Substitutions in a minibinder against a bacterial SnoaL-like domain-containing protein

The target was a bacterial SnoaL-like domain-containing protein.

Target sequence: MSTEAVAKRLVAMCRHGQFEEAQHELYAKDAVSIEPEAMANGPMGNVQGLDAILEKGKRFQAGVTQLHGIEVSDPLIAGNWFSVVMTMDVTMKEYGRLTMTEICVYHVKDDKITREQFFYDTGG

Starting minibinder sequence: GPPVYLTAEERARLRQRVPNMAFAAGFLDLGEEEVESGEAELSPENLRKLRAERRKFKERYERLKDILRRAEAVAAAQQ

Backbone model:
């Protein structure tokens, strides 16, 4: 499976809200997840390994009252890397309904995602 | 508070930025809650850093949210 095939599969699954399923199907066991520097510390920040990535996702889900919609761009591909723009329309506890847009960058090795990195404005 | 005057471009930038900051503040809250409940562990140094970063971030978020709200109110009154 090529990097392009992994990217298209990820995009298709995310467009249907199948984030946990995509992590189980497409991520390497030793994948890493990286947040912006201001967000890197703590259990919702930079984590190592698929189990920790799954746990971060579950914690996020617990903080979301409702996912109203998601838009995921077609992937941009360069070698073993791809990126998407993801926009989420969510209601979060204590923060209300908001639209969040981020750039997501992924590395692929042996048909599995080994690195996810998220880019969004953190203020400042 | 006093009225805030921003250009349409400045308001548009805050409209994009403030929701991202709210998302990030929620993430920081979830992280600290997990450590305080005992579900995750951090060294004392990293816990101190997490608390300081969260406090600083949330103060900045609240300030920019208020600025945007006031600037949007001025723009609406001028239409």
């Amino acid at each position: 499976m090529s990097t392009e095939a992994v990217a298209k599969r990820l995009v298709a699954m995310c467009r249907h809200g199948q984030f946990e399923e995509a992590q189980h199907e497409l991520y390497a066991k030793d994948a890493v997840s990286i947040e912006p520097e201001a967000m890197a510390n703590g259990p919702m920040g930079n984590v190592q390994g698929l189990d920790a990535i799954l746990e971060k996702g579950k914690r996020f889900q617990a903080g979301v009252t409702q996912l109203h919609g998601i838009e995921v761009s077609d992937p941009l591909i360069a070698g073993n890397w791809f990126s998407v723009v993801m926009t989420m329309d969510v209601t979060m506890k204590e923060y209300g309904r908001l639209t969040m847009t981020e750039i997501c960058v992924y590395h692929v090795k042996d048909d599995k995602i080994t690195r996810e990195q998220f880019f969004y404005d953190t203020g400042g | 508070g006093p009225p805030v005057y921003l250009t349409a471009e400045e308001r548009a930038r805050l409209r994009q930025r403030v929701p991202n900051m709210a998302f990030a503040a929620g993430f920081l809250d979830l992280g600290e809650e997990e450590v305080e409940s005992g579900e995750a562990e951090l060294s004392p140094e990293n816990l101190r850093k997490l608390r300081a970063e969260r406090r600083k971030f949330k103060e900045r978020y609240e300030r920019l949210k208020d600025i945007l709200r006031r600037a949007e109110a001025v723009a609406a009154a001028q239409q």

Every structure and every effect on binding described here was computed, and none was measured.

The first variant, p.Ala22Tyr in the binder's first helix, was predicted to bind far worse than the starting design. Ala22 had rested against target Tyr95, and with tyrosine in its place the binder could not be positioned reliably. A site that suited a methyl group probably had no room for an aromatic ring. The starting sequence remained the working design.

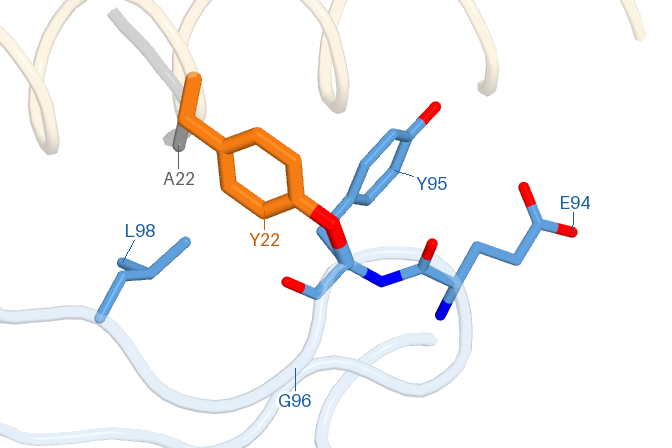
The site of p.Ala22Tyr, with the old side chain in gray, the new one in orange, and target Glu94, Tyr95, Gly96 and Leu98 in blue. Dashes in these pictures mark polar contacts in a single prediction; a bond that most other predictions lack is treated as absent in the text.

The pair p.Arg17His/p.Leu42Asn was predicted to be harmful and was set aside. In the first helix, Arg17 had only grazed target Asp121, Gly123 and Gly124, while Leu42 in the binder's loop had lain against target Gly42. The variant gave no dependable model of the complex. A polar amide may have been a poor replacement for leucine, but the two substitutions could not be judged separately.

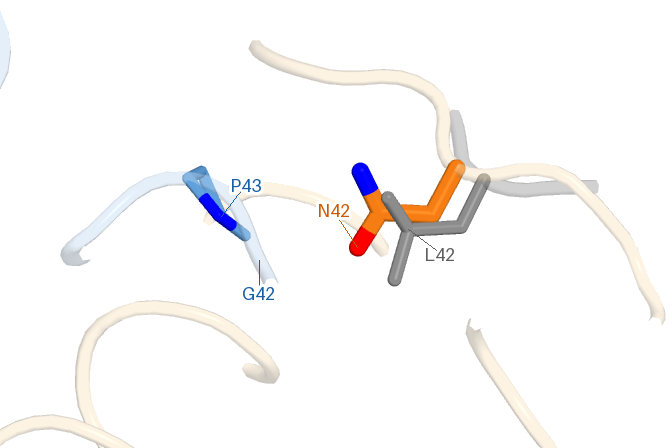
The p.Leu42Asn substitution beside target Gly42 and Pro43, with the variant overlaid on the earlier design's pose.

With p.Phe23Glu, predicted binding was far worse, and phenylalanine was retained. Its ring had reached from the first helix into a hydrophobic patch formed by target Phe60, Met88, Met92, Leu98 and Met100. The variant's placement was uncertain, but the likely costs were the loss of this packing and the difficulty of burying a carboxylate among nonpolar side chains.

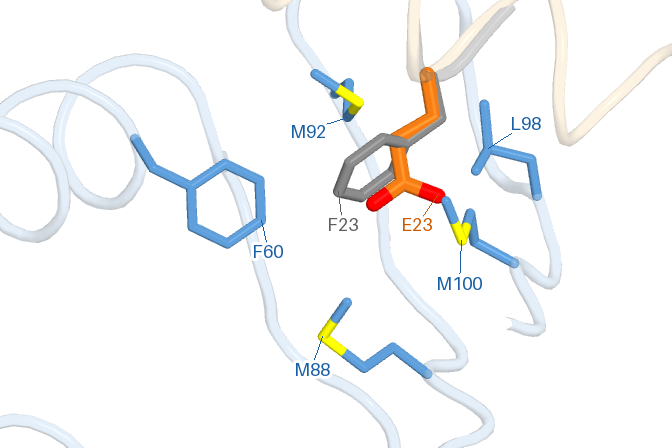
The p.Phe23Glu variant overlaid on the earlier design's pose, among target Phe60, Met88, Met92, Leu98 and Met100.

The substitution p.Pro19Met was predicted to bind far better and entered the working design. Proline had made only glancing contact with target Leu98 and Thr99, whereas methionine settled against Leu98. Nearby, binder Gln16 gained a hydrogen bond to the backbone of target Thr99, and binder Asn20 met target Asp121 and Thr122, although binder Phe23 lost touch with target Met88. Proline lacks the amide hydrogen that helical bonding requires, so its removal may have let this part of the first helix sit better.

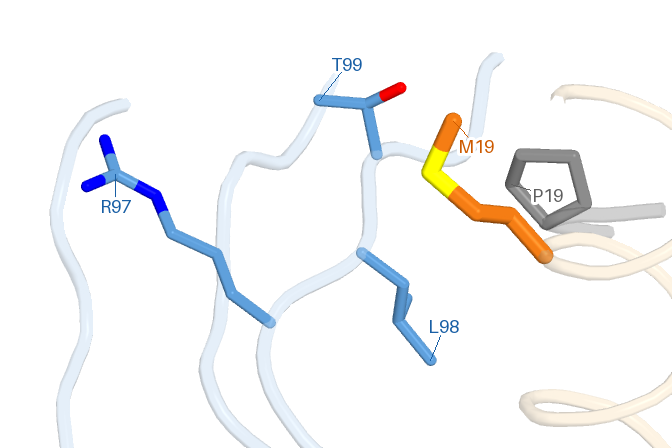
The p.Pro19Met substitution with target Arg97, Leu98 and Thr99.

On this background, p.Ala22Ile was predicted to be very harmful and was dropped. No reliable arrangement emerged to replace the one in which alanine touched target Tyr95. Since a branched aliphatic side chain and an aromatic one had both fared badly, limited space was the simplest inference.

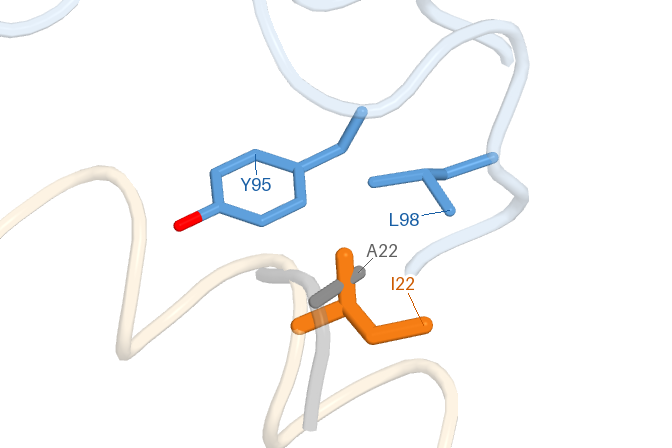
The p.Ala22Ile substitution with target Tyr95 and Leu98.

Further along the first helix, p.Phe27Met was predicted to be helpful and was carried forward. Phenylalanine had contacted target Glu35, Met39, Met44 and Phe60. Methionine kept the hydrophobic partners and no longer touched the glutamate, while binder Leu30 lost its contact with target Phe60. A flexible thioether chain may have fitted this surface more easily than a rigid ring.

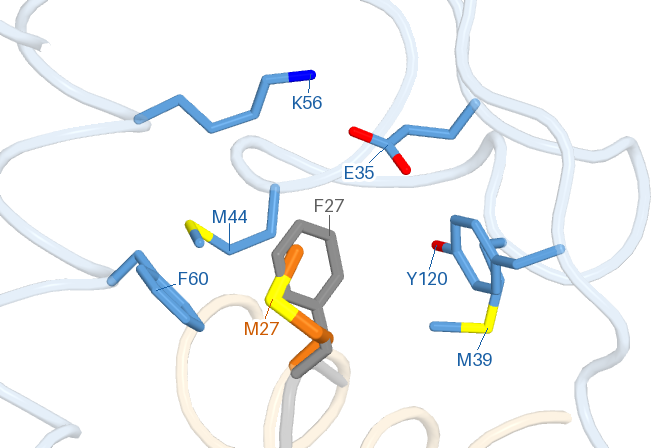
The p.Phe27Met substitution among target Glu35, Met39, Met44 and Phe60.

The p.Glu34Ala variant was predicted to bind better and became the working design. In the first helix, Glu34 had touched target Pro43 and formed a salt bridge with target Arg59, but it also lay near the negative charge of target Glu55. Alanine simply rested on that arginine. The salt bridge from binder Glu39 to target Arg59 disappeared as well, and binder Asn46 gained a backbone hydrogen bond to target Asn41. Relief of charge repulsion, perhaps with a small shift in position, seems to have outweighed the lost ion pairs.

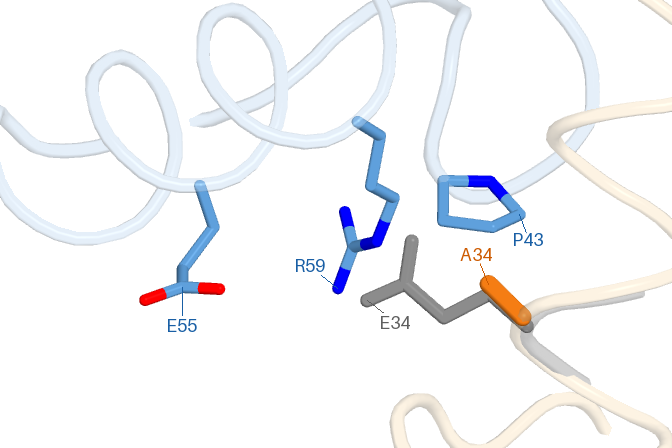
The p.Glu34Ala substitution with target Pro43, Glu55 and Arg59.

Together, p.Met21Ala/p.Leu42Val were predicted to be helpful, and both were kept. Met21 in the first helix had lain against target Gly123 and shared a backbone hydrogen bond with target Thr122, whereas alanine only brushed them. In the loop, valine preserved the contact with target Gly42. Binder Asn46 traded its backbone hydrogen bond for side-chain bonds to target Asn41 and the backbone of target Gly42, and also packed against that asparagine. Binder Asn20 lost a hydrogen bond to the backbone of target Asp121. The gain may have come from a closer fit around binder Asn46, but neither substitution could be credited alone.

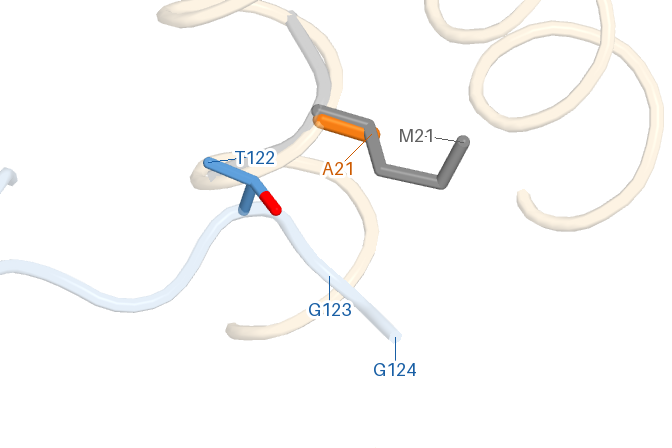
The p.Met21Ala substitution with target Thr122, Gly123 and Gly124.

In the second helix, p.Glu53Phe/p.Arg60Lys left predicted binding about the same and was not adopted. Phenylalanine touched target Ala38, as glutamate had. Lysine stayed against target Gly123 but lacked arginine's hydrogen bonds to target Thr122 and its contact with target Gly124. Either those bonds contributed little or the two substitutions offset each other.

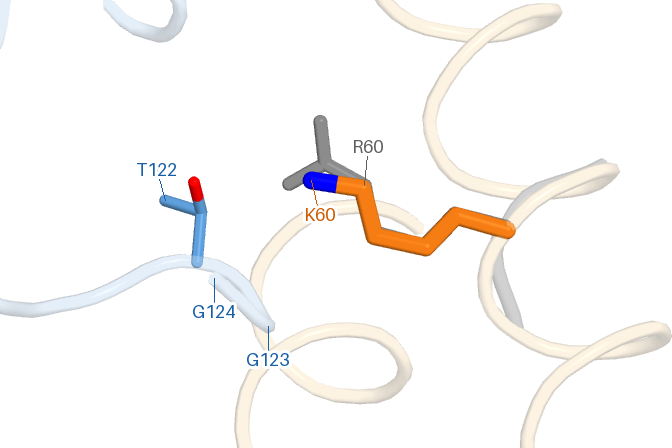
The p.Arg60Lys substitution with target Thr122, Gly123 and Gly124.

The substitution p.Val35Trp was predicted to be harmless but no improvement, so valine stayed in the first helix. It had contacted target Pro43, whereas tryptophan found no consistent partner. Binder Ala34 and Val42 now met that proline, which may have made up the difference.

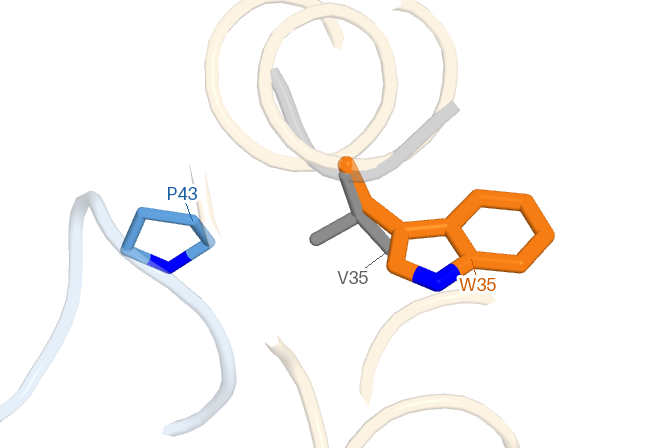
The p.Val35Trp substitution with target Pro43.

For p.Phe57Met, the prediction was essentially unchanged binding, and the working design stood. From the second helix, phenylalanine had spanned target Ala38, Met39 and Thr122. Methionine reached only the threonine, while binder Leu64 picked up a contact with target Gly123. The ring's wider coverage appeared dispensable.

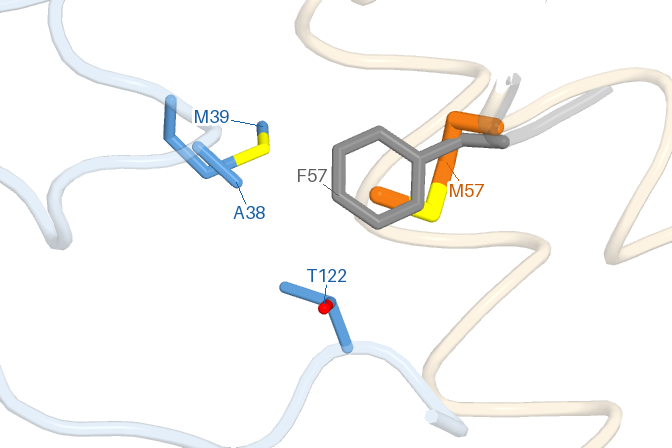
The p.Phe57Met substitution with target Ala38, Met39 and Thr122.

The variant p.Met19Phe/p.Lys49His was predicted to bind about as well as the working design and was not retained. Each new side chain kept its predecessor's partner: target Leu98 for position 19, and target Asn41 for position 49 in the second helix. This suggested that the earlier gain at position 19 did not depend on methionine in particular.

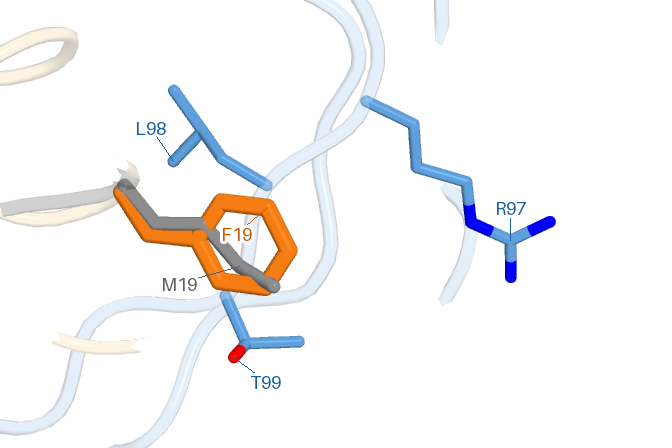
The p.Met19Phe substitution with target Arg97, Leu98 and Thr99.

In the first helix, p.Leu30Phe was predicted to be neutral, and leucine remained. Phenylalanine preserved the contacts with target Met44 and Gly63 and extended to target Phe60 and Met92. The contacts did not explain why this added hydrophobic packing brought no benefit.

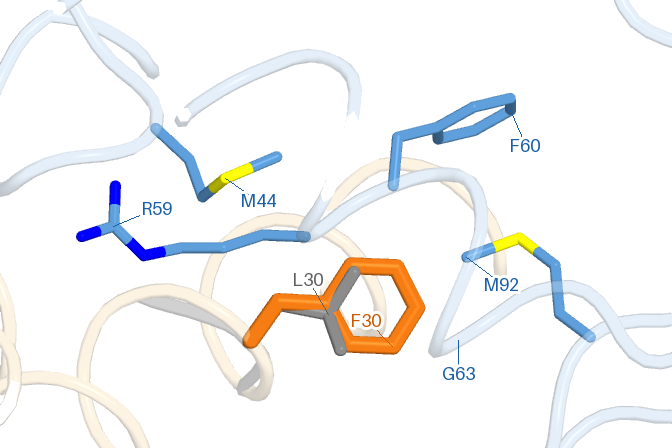
The p.Leu30Phe substitution among target Met44, Phe60, Gly63 and Met92.

Predicted binding scarcely moved with p.Ala25Lys/p.Lys58Leu, which was set aside. In the first helix, the new lysine kept alanine's contact with target Tyr95 and added a hydrogen bond to it. In the second, leucine gave up the hydrogen bond that Lys58 had made to the same tyrosine and found no lasting contact. Binder Asp29 also stopped packing on the ring, while binder Leu64 reached target Gly123. One hydrogen bond may simply have replaced the other.

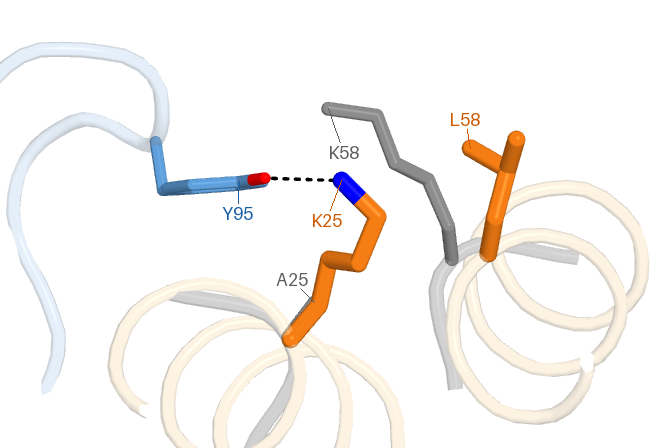
The p.Ala25Lys/p.Lys58Leu substitutions around target Tyr95.

The second-helix pair p.Arg60Met/p.Leu64His was predicted to be harmless, with no gain to carry forward. Methionine still lay along target Gly123 and Gly124 but did not reproduce arginine's hydrogen bonds to target Thr122. Histidine bonded to the backbone of target Gly123, which leucine had hardly reached. Compensation was possible, although Arg60 had now been replaced in two variants without a predicted penalty.

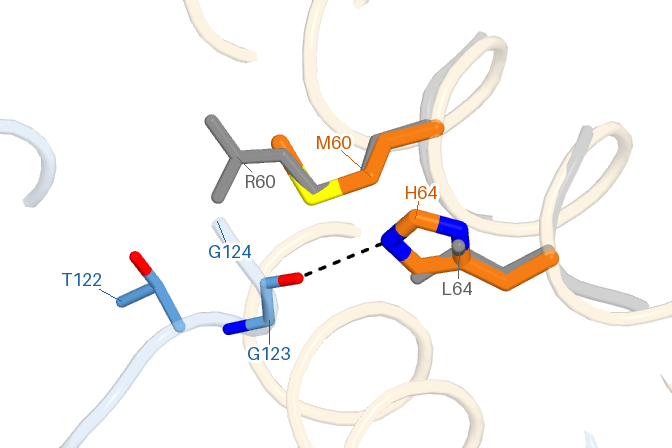
The p.Arg60Met/p.Leu64His substitutions with target Thr122, Gly123 and Gly124.

The p.Leu30Ile variant was predicted to bind much like the working design, which was kept. Isoleucine added target Arg59 to leucine's partners, target Met44 and Gly63. Binder Phe23 exchanged target Phe60 for Met88, and binder Met27 gained target Met92. Meanwhile, binder Gln16 lost a hydrogen bond to target Thr99, and binder Asn20 parted from target Met100. The interface seemed able to rearrange around different hydrophobic residues at position 30 at little net cost.

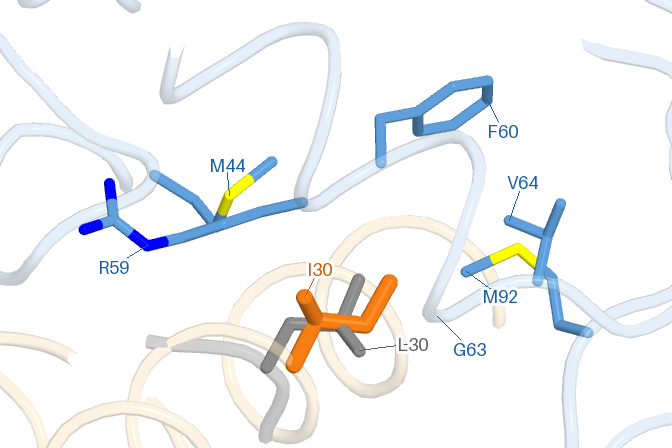
The p.Leu30Ile substitution among target Met44, Arg59, Phe60 and Gly63.

No appreciable effect was predicted for p.Asn46Thr in the second helix, and asparagine stayed. Threonine still touched target Asn41 but lost the hydrogen bonds to that residue and to the backbone of target Gly42. Contacts of binder Phe23 with target Met92 and of binder Leu50 with target Asn41 also disappeared. This tolerance cast doubt on the Asn46 hydrogen bonds as the source of the gain from p.Met21Ala/p.Leu42Val.

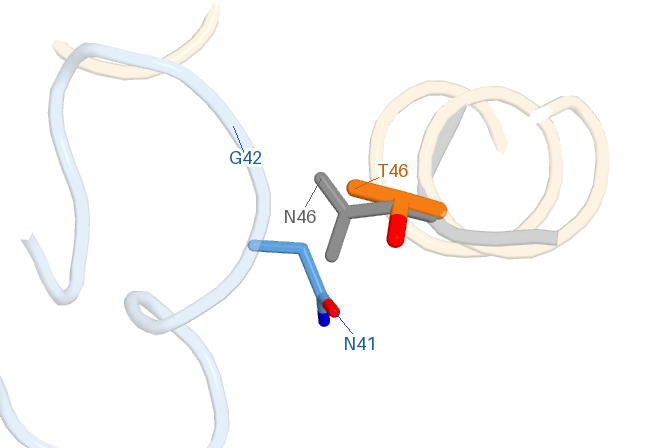
The p.Asn46Thr substitution with target Asn41 and Gly42.

The combination p.Val35Ile/p.Phe57Ser was predicted to be neutral and was not taken up. Isoleucine maintained valine's contact with target Pro43. Serine held none of phenylalanine's contacts with target Ala38, Met39 and Thr122. In addition, binder Arg17 no longer packed against target Gly123, and binder Arg60 lost a hydrogen bond to target Thr122. Like p.Phe57Met, this suggested that position 57 contributed less than its contacts implied.

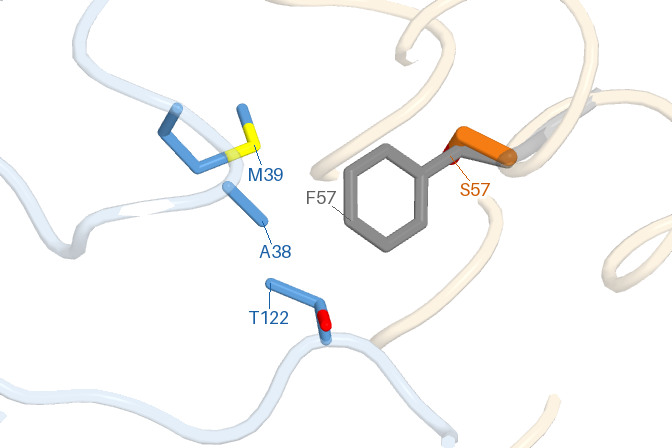
The p.Phe57Ser substitution with target Ala38, Met39 and Thr122.

With p.Met19Gln, binding was predicted to be about the same, and methionine was retained. Glutamine also lay against target Leu98 and added a hydrogen bond to the backbone of target Thr99. Binder Gln16 lost its bond to that threonine's side chain, and binder Phe23 lost contact with target Met92. Because methionine, glutamine and, in a paired variant, phenylalanine all served, the position probably needed only a helix-compatible residue long enough to reach target Leu98.

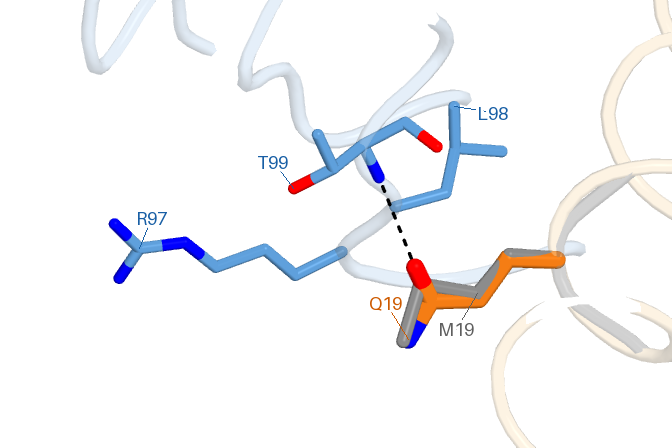
The p.Met19Gln substitution with target Arg97, Leu98 and Thr99.

The best design overall was p.Pro19Met/p.Met21Ala/p.Phe27Met/p.Glu34Ala/p.Leu42Val. It was predicted to bind far better than the starting design, and its interface was modelled with confidence.

Final minibinder sequence: GPPVYLTAEERARLRQRVMNAAFAAGMLDLGEEAVESGEAEVSPENLRKLRAERRKFKERYERLKDILRRAEAVAAAQQ

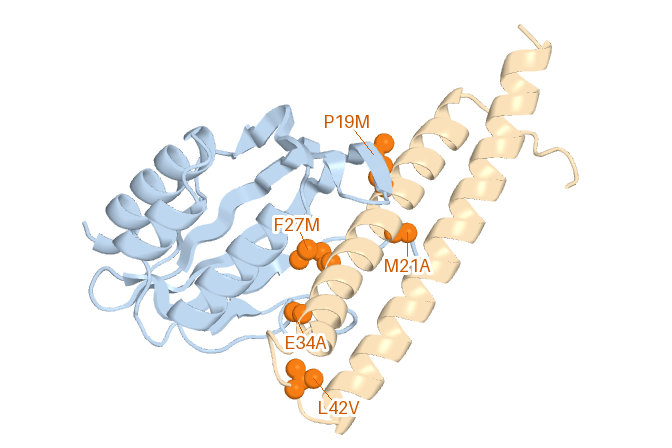
The whole final complex, with the target in pale blue, the binder in pale orange and the side chains that differ from the start as orange spheres.

The predictions favored a binder whose first helix carried the interface. They favored Phe23 in the hydrophobic patch around target Phe60, Met92, Leu98 and Met100, a small Ala22 against target Tyr95, and a residue at position 19 that suited the helix and reached target Leu98. Flexible methionine was preferred to phenylalanine at position 27, and alanine to glutamate at position 34, near target Glu55. Binder Ala21 and Val42 were favored as a pair. Position 30 accepted each hydrophobic residue tried, and position 35 and the tested sites of the second helix tolerated varied side chains without gain. What the predictions argued against was bulk at position 22, a negative charge at 23 or 34, proline at 19, and histidine at 17 combined with asparagine at 42.